# Mutating a minibinder against plant ribosomal protein uL11m

The target was large ribosomal subunit protein uL11m from green plants, possibly a single domain of it: MSGRTILATIRVVIPAGAAKPAPPVGPALGQHGLNIMSFCKEFNAKTAGFLPEVPVPVMITAFKDKSFEWKMRTPPTSYFVKKAAGVSSGGGRPGHGMTAAISLKHVYHIAKLKQQDEGSHHIPLISMCKSVIGAAKSMGIEVIR

The starting design was a 71-residue helical minibinder: DLEEVYFIFYNIMSPEIRKIALEVYRKSSSASEFLRNLLKELERKGHGGGDFFDFIKLFYEAVVKEDLENQ

Co-folded model of the target and the binder:
Amino acid sequence: MSGRTILATIRVVIPAGAAKPAPPVGPALGQHGLNIMSFCKEFNAKTAGFLPEVPVPVMITAFKDKSFEWKMRTPPTSYFVKKAAGVSSGGGRPGHGMTAAISLKHVYHIAKLKQQDEGSHHIPLISMCKSVIGAAKSMGIEVIR
Amino acid sequence: DLEEVYFIFYNIMSPEIRKIALEVYRKSSSASEFLRNLLKELERKGHGGGDFFDFIKLFYEAVVKEDLENQ
């Protein structure tokens, strides 16, 4: 494993349990000669505990020998903010009269969850909270105390 | 905090896991109790080998650490 040469890093967002050998997964992996069906089967099995609508960010590392490794990250901050505000379509149109709001308690727990992502462990919780607040504002969702 | 933690995980849970989580949630009085008992029930019912289970475990460990440090 550690002696293999990295060919490429592929970043995709896939709905849980719904990986298929179709766009965007198929072309992304096919460009590097990776076994698309093998990835799809593994991903769908490992995400079986997730609700199918949940977008799962995935980082796939392709190696020259046509093998690959992959890791999932936590769902996007926007997903958690949208669900906490109770809006199904989200406030994806900033300034369009959406009055959805989330509490600082939700911000705190979303930030704590996102802090568990690989590469985020050393980011202070307050900085993660600021990022969640920024995401909420860009979605047109107010943050209240 | 129990309600917020339950809600966050509920929104990413499959329907099967939601049934388990509801049973645990009704018996729990704190976020750490809920997460601990949820992990136990998931493992008992054969859901202990996935990335979802590991993700909950990491979050539970963070909650316990925060409780010990006090706010």

The site combined nonpolar target residues (F50, V54, Y79, F80, I110 and L113), exposed loop backbone around G49, and a series of lysines and histidines (K83, K105, H106, H109 and K112). The binder met it mainly with helices 1 and 4 and the loop after helix 1.

All structures and outcomes here were computed, not measured, with each effect judged by comparing predicted interfaces. Every variant was made from, and compared with, the best design so far, called the parent.

## 1. P15Q and F55E

P15Q with F55E made predicted binding far weaker. In the parent, binder P15 in helix 2 only grazed target L51, while F55 in helix 4 rested against target T74 and L113. The variant could not be placed reliably, so its contacts were unknown. Burying a charge beside a leucine was a plausible cost, but neither mutation was tested alone. Both were dropped.

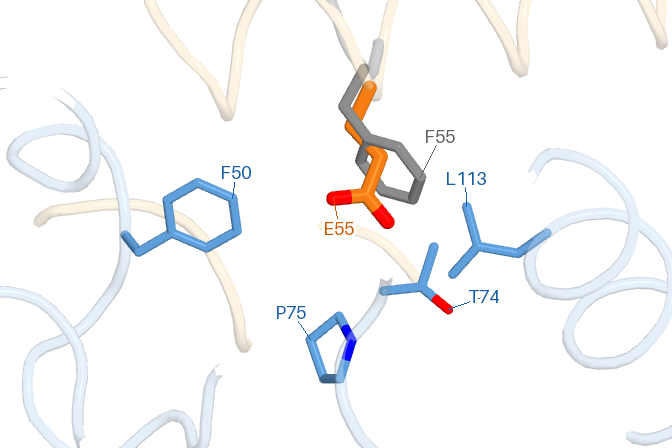
F55E, with the variant laid onto the parent's pose, showing the old side chain in gray, the new one in orange and target F50, T74, P75 and L113 in blue. Each close-up shows one of several predicted models, with close polar atoms joined by dashes; the text counts only contacts that most of the models share.

## 2. E66D

Consider E66D, which tended to leave predicted binding alone. Shortening this helix 4 side chain exchanged a hydrogen bond to target Y108 for packing and a salt bridge with target K112. The trade was apparently even, and the parent stayed.

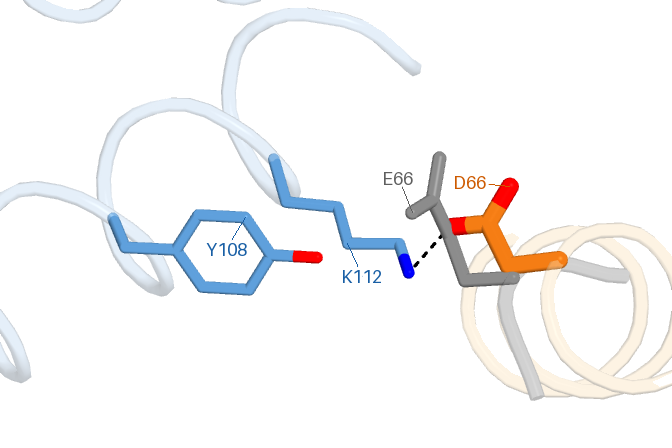
E66D beside target Y108 and K112.

## 3. D51W

D51W seemed binding-neutral in the prediction. The aspartate in helix 4 lay against target K46 and M72, and the tryptophan against K71 and M72. The much larger side chain may simply have swapped one lysine neighbor for another. It was not kept.

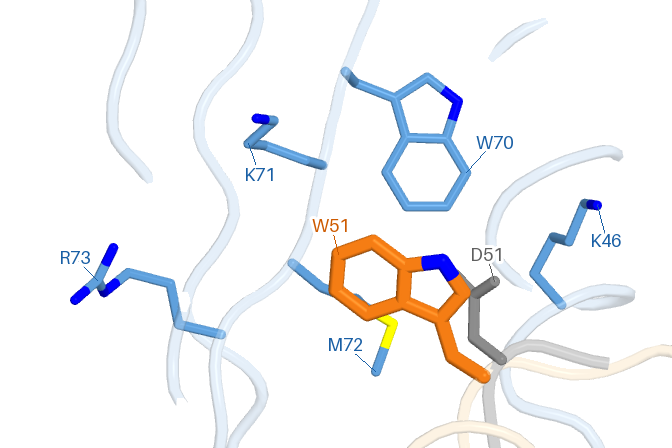
D51W with target K46, W70, K71, M72 and R73.

## 4. S14N and F52L

The binder was altered by S14N and F52L, and its predicted grip tightened. In the loop after helix 1, N14 retained serine's backbone hydrogen bond with target G49 and added a bond to the backbone of target A48. In helix 4, L52 covered target G49 and F50 as phenylalanine had. Asparagine's longer reach toward exposed backbone offered one explanation, although the credit could not be divided between the mutations. Both were carried forward.

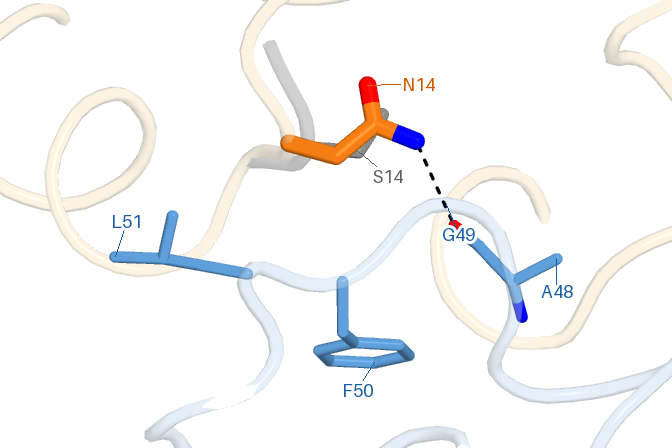
S14N alongside target A48, G49, F50 and L51.

## 5. E66D

With E66D in place, the modelled binder appeared to match its new parent. Here binder E66 both hydrogen-bonded to target Y108 and formed a salt bridge with target K112. Aspartate preserved only the salt bridge, suggesting that the tyrosine bond contributed little. E66 stayed.

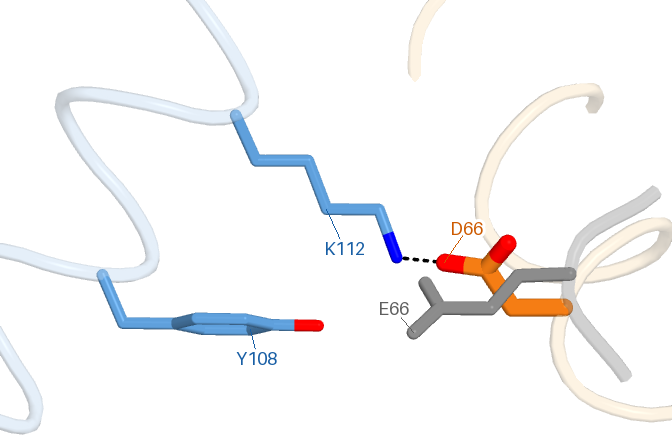
E66D near target Y108 and K112.

## 6. D51H

D51H made predicted binding stronger. Histidine kept the backbone hydrogen bond with target K46 and the packing against K46 and M72, while also reaching target F50 and W70. Nearby, the backbone of the binder's own G49 gained a hydrogen bond to target K46. Since tryptophan had brought no benefit, a compact ring that fitted among these aromatic residues probably mattered more than bulk or charge removal. This variant became the parent.

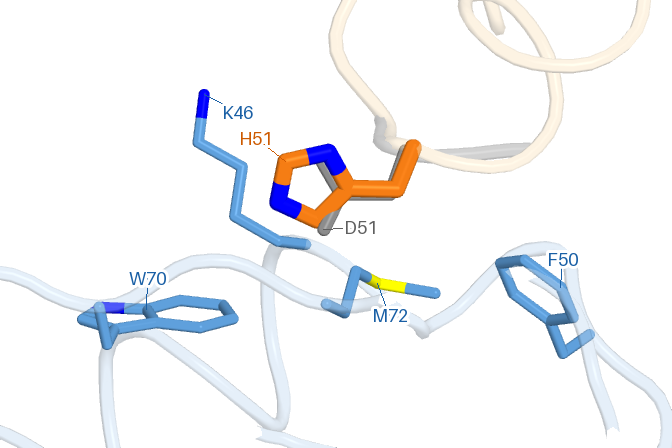
D51H among target K46, F50, W70 and M72.

## 7. I8Q and N14L

Consider I8Q and N14L, which together worsened predicted binding greatly. Binder I8 in helix 1 had nestled against target F80, H109 and I110. Glutamine touched F80, H109 and L113 and hydrogen-bonded to the I110 backbone, but brought a polar group into largely nonpolar surroundings.

Binder L14 gained contact with target F50 and P52 but gave up the bond to A48. Contacts between binder R18 and target L51, and between binder G49 and target K46, also vanished. Either mutation could have been responsible, and neither was kept.

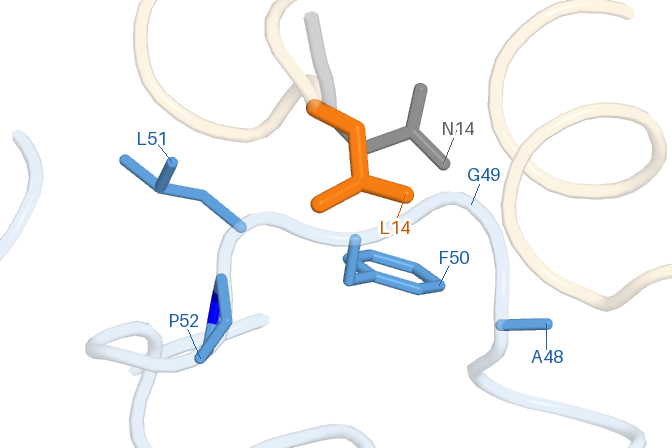
N14L with target A48, G49, F50, L51 and P52.

## 8. F59W

F59W seemed to hurt computed binding. In helix 4, tryptophan retained phenylalanine's contacts with target K112 and L113 and added H109. However, binder F9 lost target L113, binder F55 lost target R73, and binder G49 lost its bond to target K46. The larger ring may have disturbed the packing around it, and the parent kept F59.

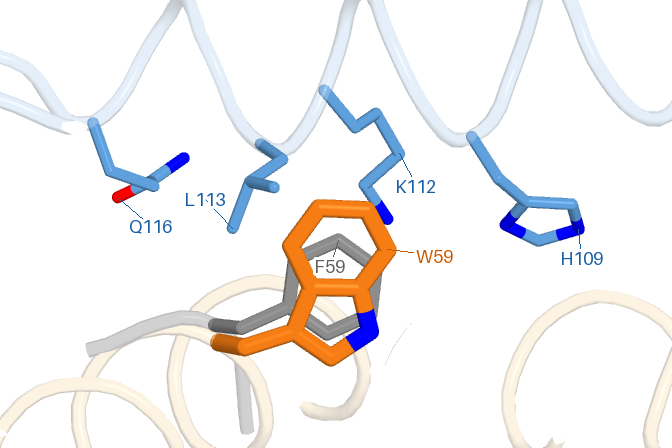
F59W beside target H109, K112, L113 and Q116.

## 9. F7S

The binder was altered by F7S, which tightened its predicted hold on the target. The phenylalanine in helix 1 had leaned on target K83, A84 and H106. Serine instead hydrogen-bonded to H106, and binder D1 gained contact with target K105. A small hydroxyl group may have suited this fairly polar edge better than a bulky ring. F7S was carried forward.

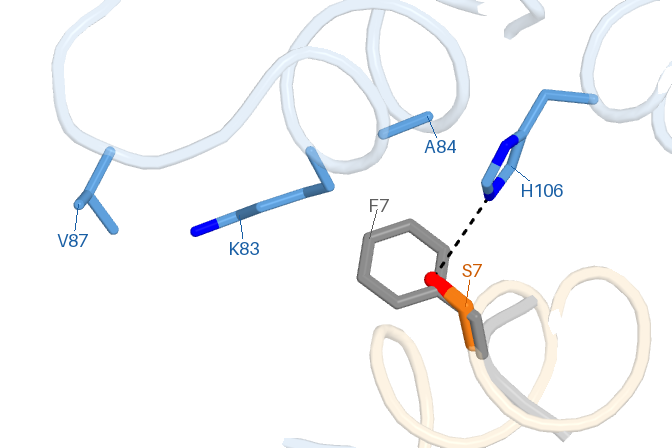
F7S with target K83, A84, V87 and H106.

## 10. V63Y

With V63Y in place, the modelled binder appeared to underperform the parent. Valine in helix 4 only brushed target K112, and tyrosine made similarly glancing contact with H109 and K112. The bond from binder G49 to target K46 disappeared, but the contacts did not clearly explain the decline. V63 stayed.

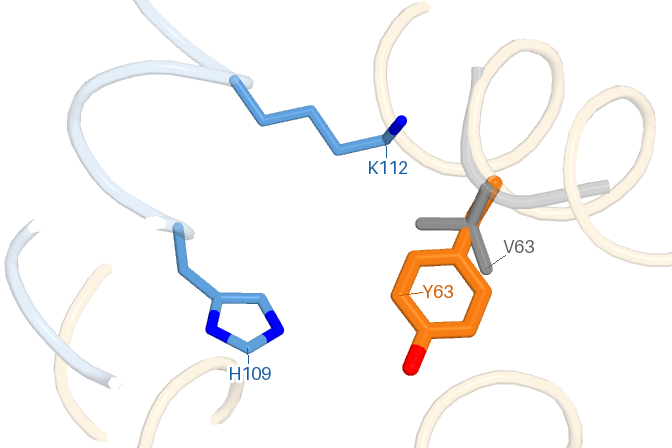
V63Y near target H109 and K112.

## 11. E4W

E4W made predicted binding weaker. Glutamate in helix 1 lay against target K105 and H106, and tryptophan kept both while adding H109. Losing a negative charge beside a lysine may have outweighed the extra packing. The mutation was discarded.

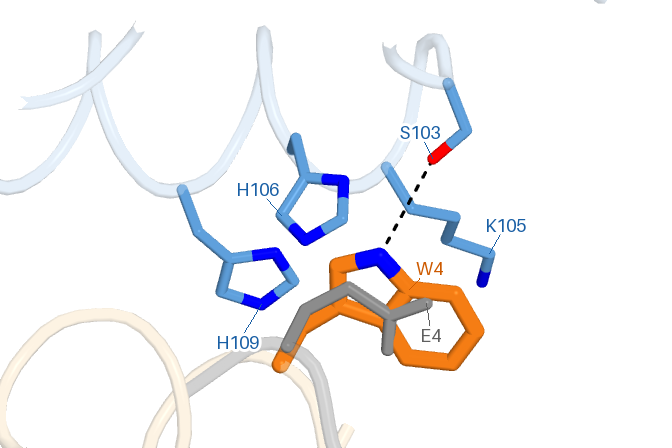
E4W with target S103, K105, H106 and H109.

## 12. N37E

Consider N37E, which left computed binding about where it was. Neither side chain at this helix 3 position made lasting contact with the target, so the new charge presumably had little to act on. The parent was unchanged.

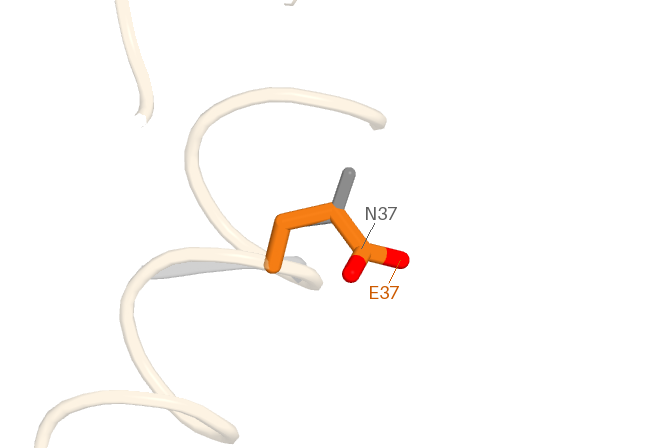
N37E, with no target residue close enough to be drawn.

## 13. I8P and F9I

I8P with F9I seemed to hurt predicted binding severely. Binder P8 still touched target F80, H109 and I110 and added L113, whereas I9 lost phenylalanine's contact with L113. Binder E66 gained packing against target Y108, but binder D1 and G49 let go of target K105 and K46, respectively. Proline lacks a backbone amide hydrogen and may have distorted helix 1, though losing the F9 ring could also have mattered. Both were dropped.

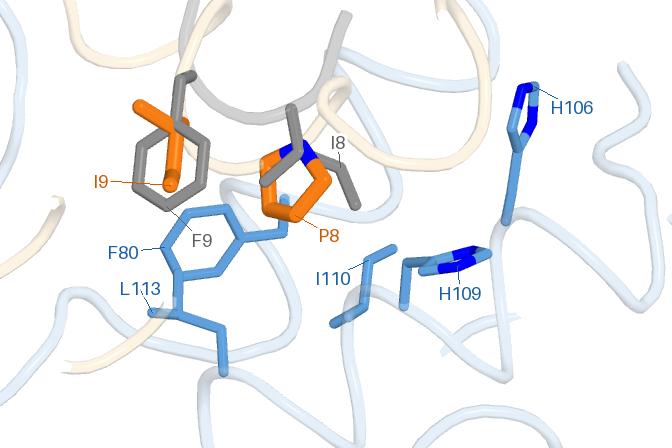
I8P and F9I with target F80, H106, H109, I110 and L113.

## 14. E4D

The binder was altered by E4D, and its predicted grip loosened. Aspartate touched target H109 in place of K105 and H106. Binder D1 also lost target K105, although binder I8 picked up target H106. Together with E4W, this suggested that position 4 needed both negative charge and sufficient reach. E4 stayed.

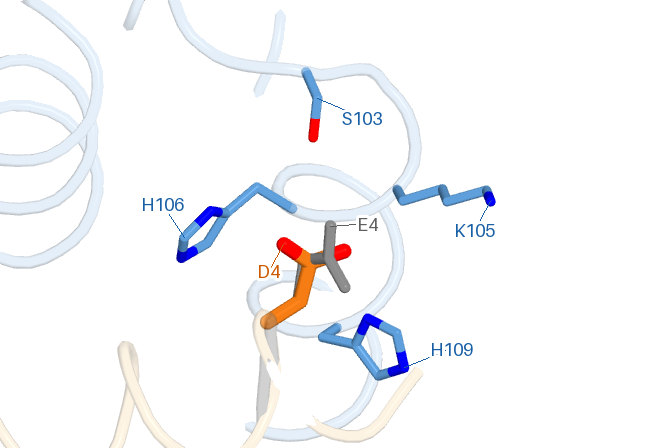
E4D beside target S103, K105, H106 and H109.

## 15. F55M

With F55M in place, the modelled binder appeared to outbind the parent. Phenylalanine had contacted target F50, M72, R73 and T74, while methionine settled against F50, T74, P75 and L113. Binder H51 exchanged its packing against target K46 and W70 for a hydrogen bond to the R73 backbone, and binder L58 reached target Q116.

A flexible, nonpolar side chain may have let helix 4 seat better. The bond from binder G49 to target K46 was lost here too, so its loss alone was an unlikely explanation for earlier declines. F55M was carried forward.

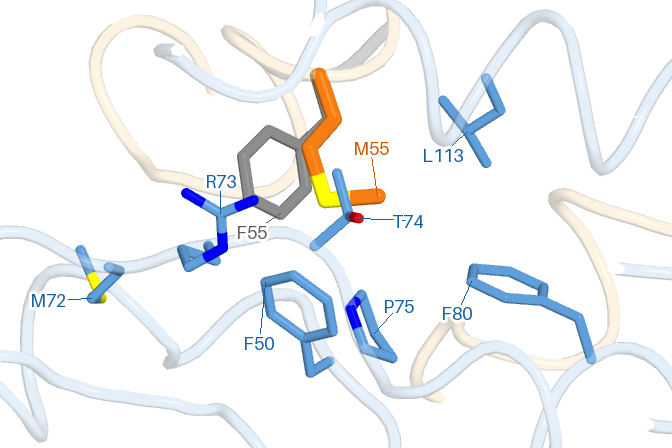
F55M among target F50, M72, R73, T74, P75 and L113.

## 16. F9G and N14E

F9G with N14E made predicted binding far weaker. Binder F9 had touched target L113, and N14 had hydrogen-bonded to target A48 and G49, but neither replacement held any consistent contact. Glycine removes packing surface and can destabilize a helix, while glutamate's charged side chain cannot donate a hydrogen bond. Either could have contributed, and both were rejected.

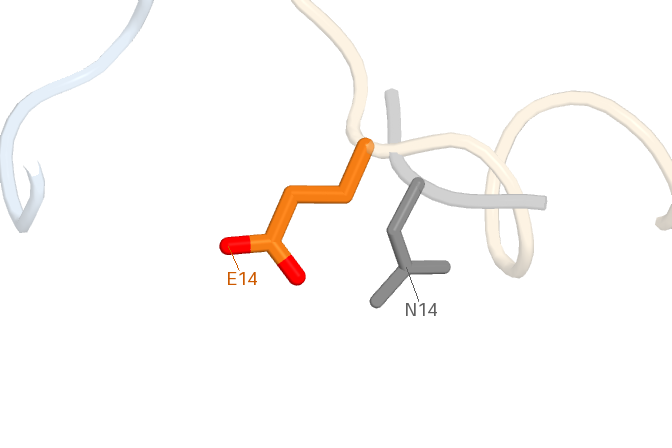
N14E, with the parent laid onto the variant's pose and no target residue near enough to be drawn.

## 17. E66D

Consider E66D on this later parent, where it again tended to leave predicted binding alone. The salt bridge with target K112 survived and the hydrogen bond to target Y108 did not. Unlike position 4, this position seemed to accept either acid. E66 was retained.

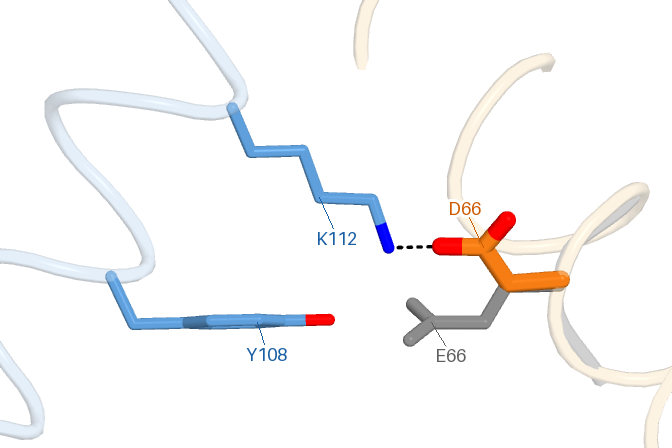
E66D with target Y108 and K112.

## 18. I8F

I8F seemed to hurt computed binding. Phenylalanine kept isoleucine's contacts with target F80, H109 and I110 and reached L113, which binder F9 then lost. Binder E4 gained a salt bridge with target K105 but left H106, binder D1 left target K105, and binder F59 gained target H109. The ring may have crowded a space that isoleucine already filled well. I8 stayed.

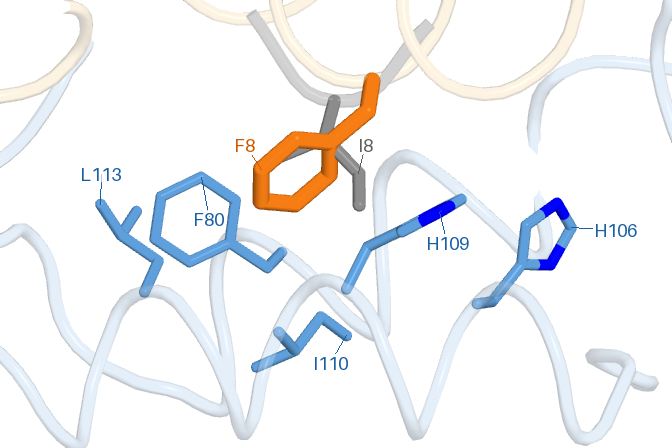
I8F among target F80, H106, H109, I110 and L113.

## 19. I17V

The binder was altered by I17V, and its predicted grip remained much the same. Both side chains in helix 2 rested against target G49, so isoleucine's extra carbon appeared dispensable. The parent was kept.

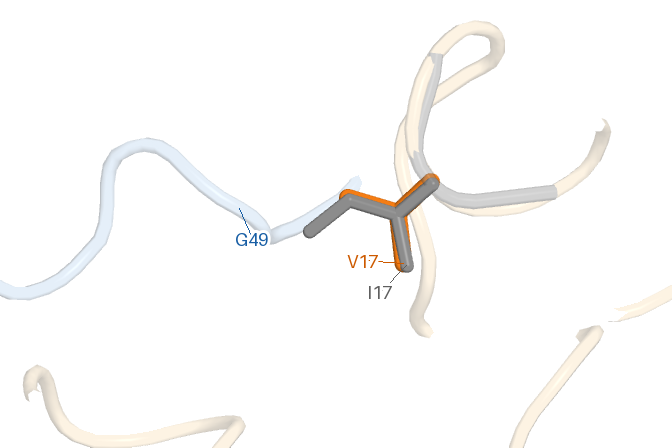
I17V beside target G49.

## What the predictions favor

The best design was variant 15, which carried F7S, S14N, D51H, F52L and F55M and was predicted to bind far better than the start, with a confidently modelled interface.

Its sequence was: DLEEVYSIFYNIMNPEIRKIALEVYRKSSSASEFLRNLLKELERKGHGGGHLFDMIKLFYEAVVKEDLENQ

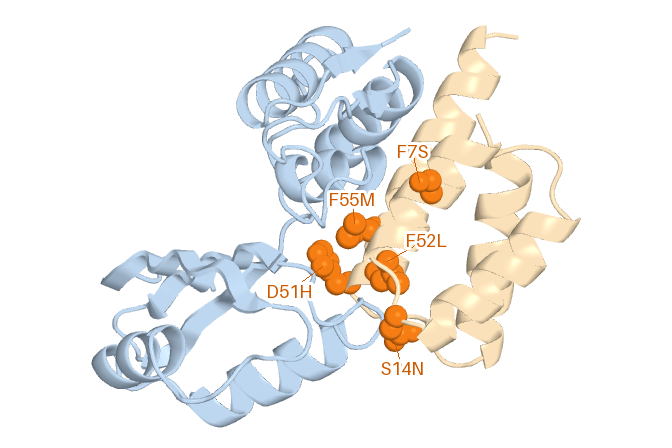
The whole final complex, with the target in pale blue, the binder in pale orange and side chains that differ from the start as orange spheres.

At the center of the site, the predictions favored nonpolar side chains of well-matched size: binder I8 against target F80 and I110, M55 against target F50, T74 and P75, and F59 against target K112 and L113. Binder F9, I12 and L52 also carried this packing, although I12 was never varied and the other two changed only in pairs.

Around that core, they favored specific polar groups: binder H51 beside target M72 and R73, a full-length glutamate at position 4 beside target K105, and serine over phenylalanine at position 7, although S7 held no steady contact in the final model. Binder N14, introduced together with L52, bonded to the backbone of the target loop. Either acid served at position 66, and the mutations at positions 17 and 37 made little difference.

The predictions disfavored larger aromatic side chains at binder positions 4, 8, 59 and 63, even when these added contacts, and a shorter acid at position 4. On the less certain evidence of paired mutations, they also argued against glutamate at 55, glutamine at 15, glutamine or proline at 8, removing the ring at 9, and leucine or glutamate at 14.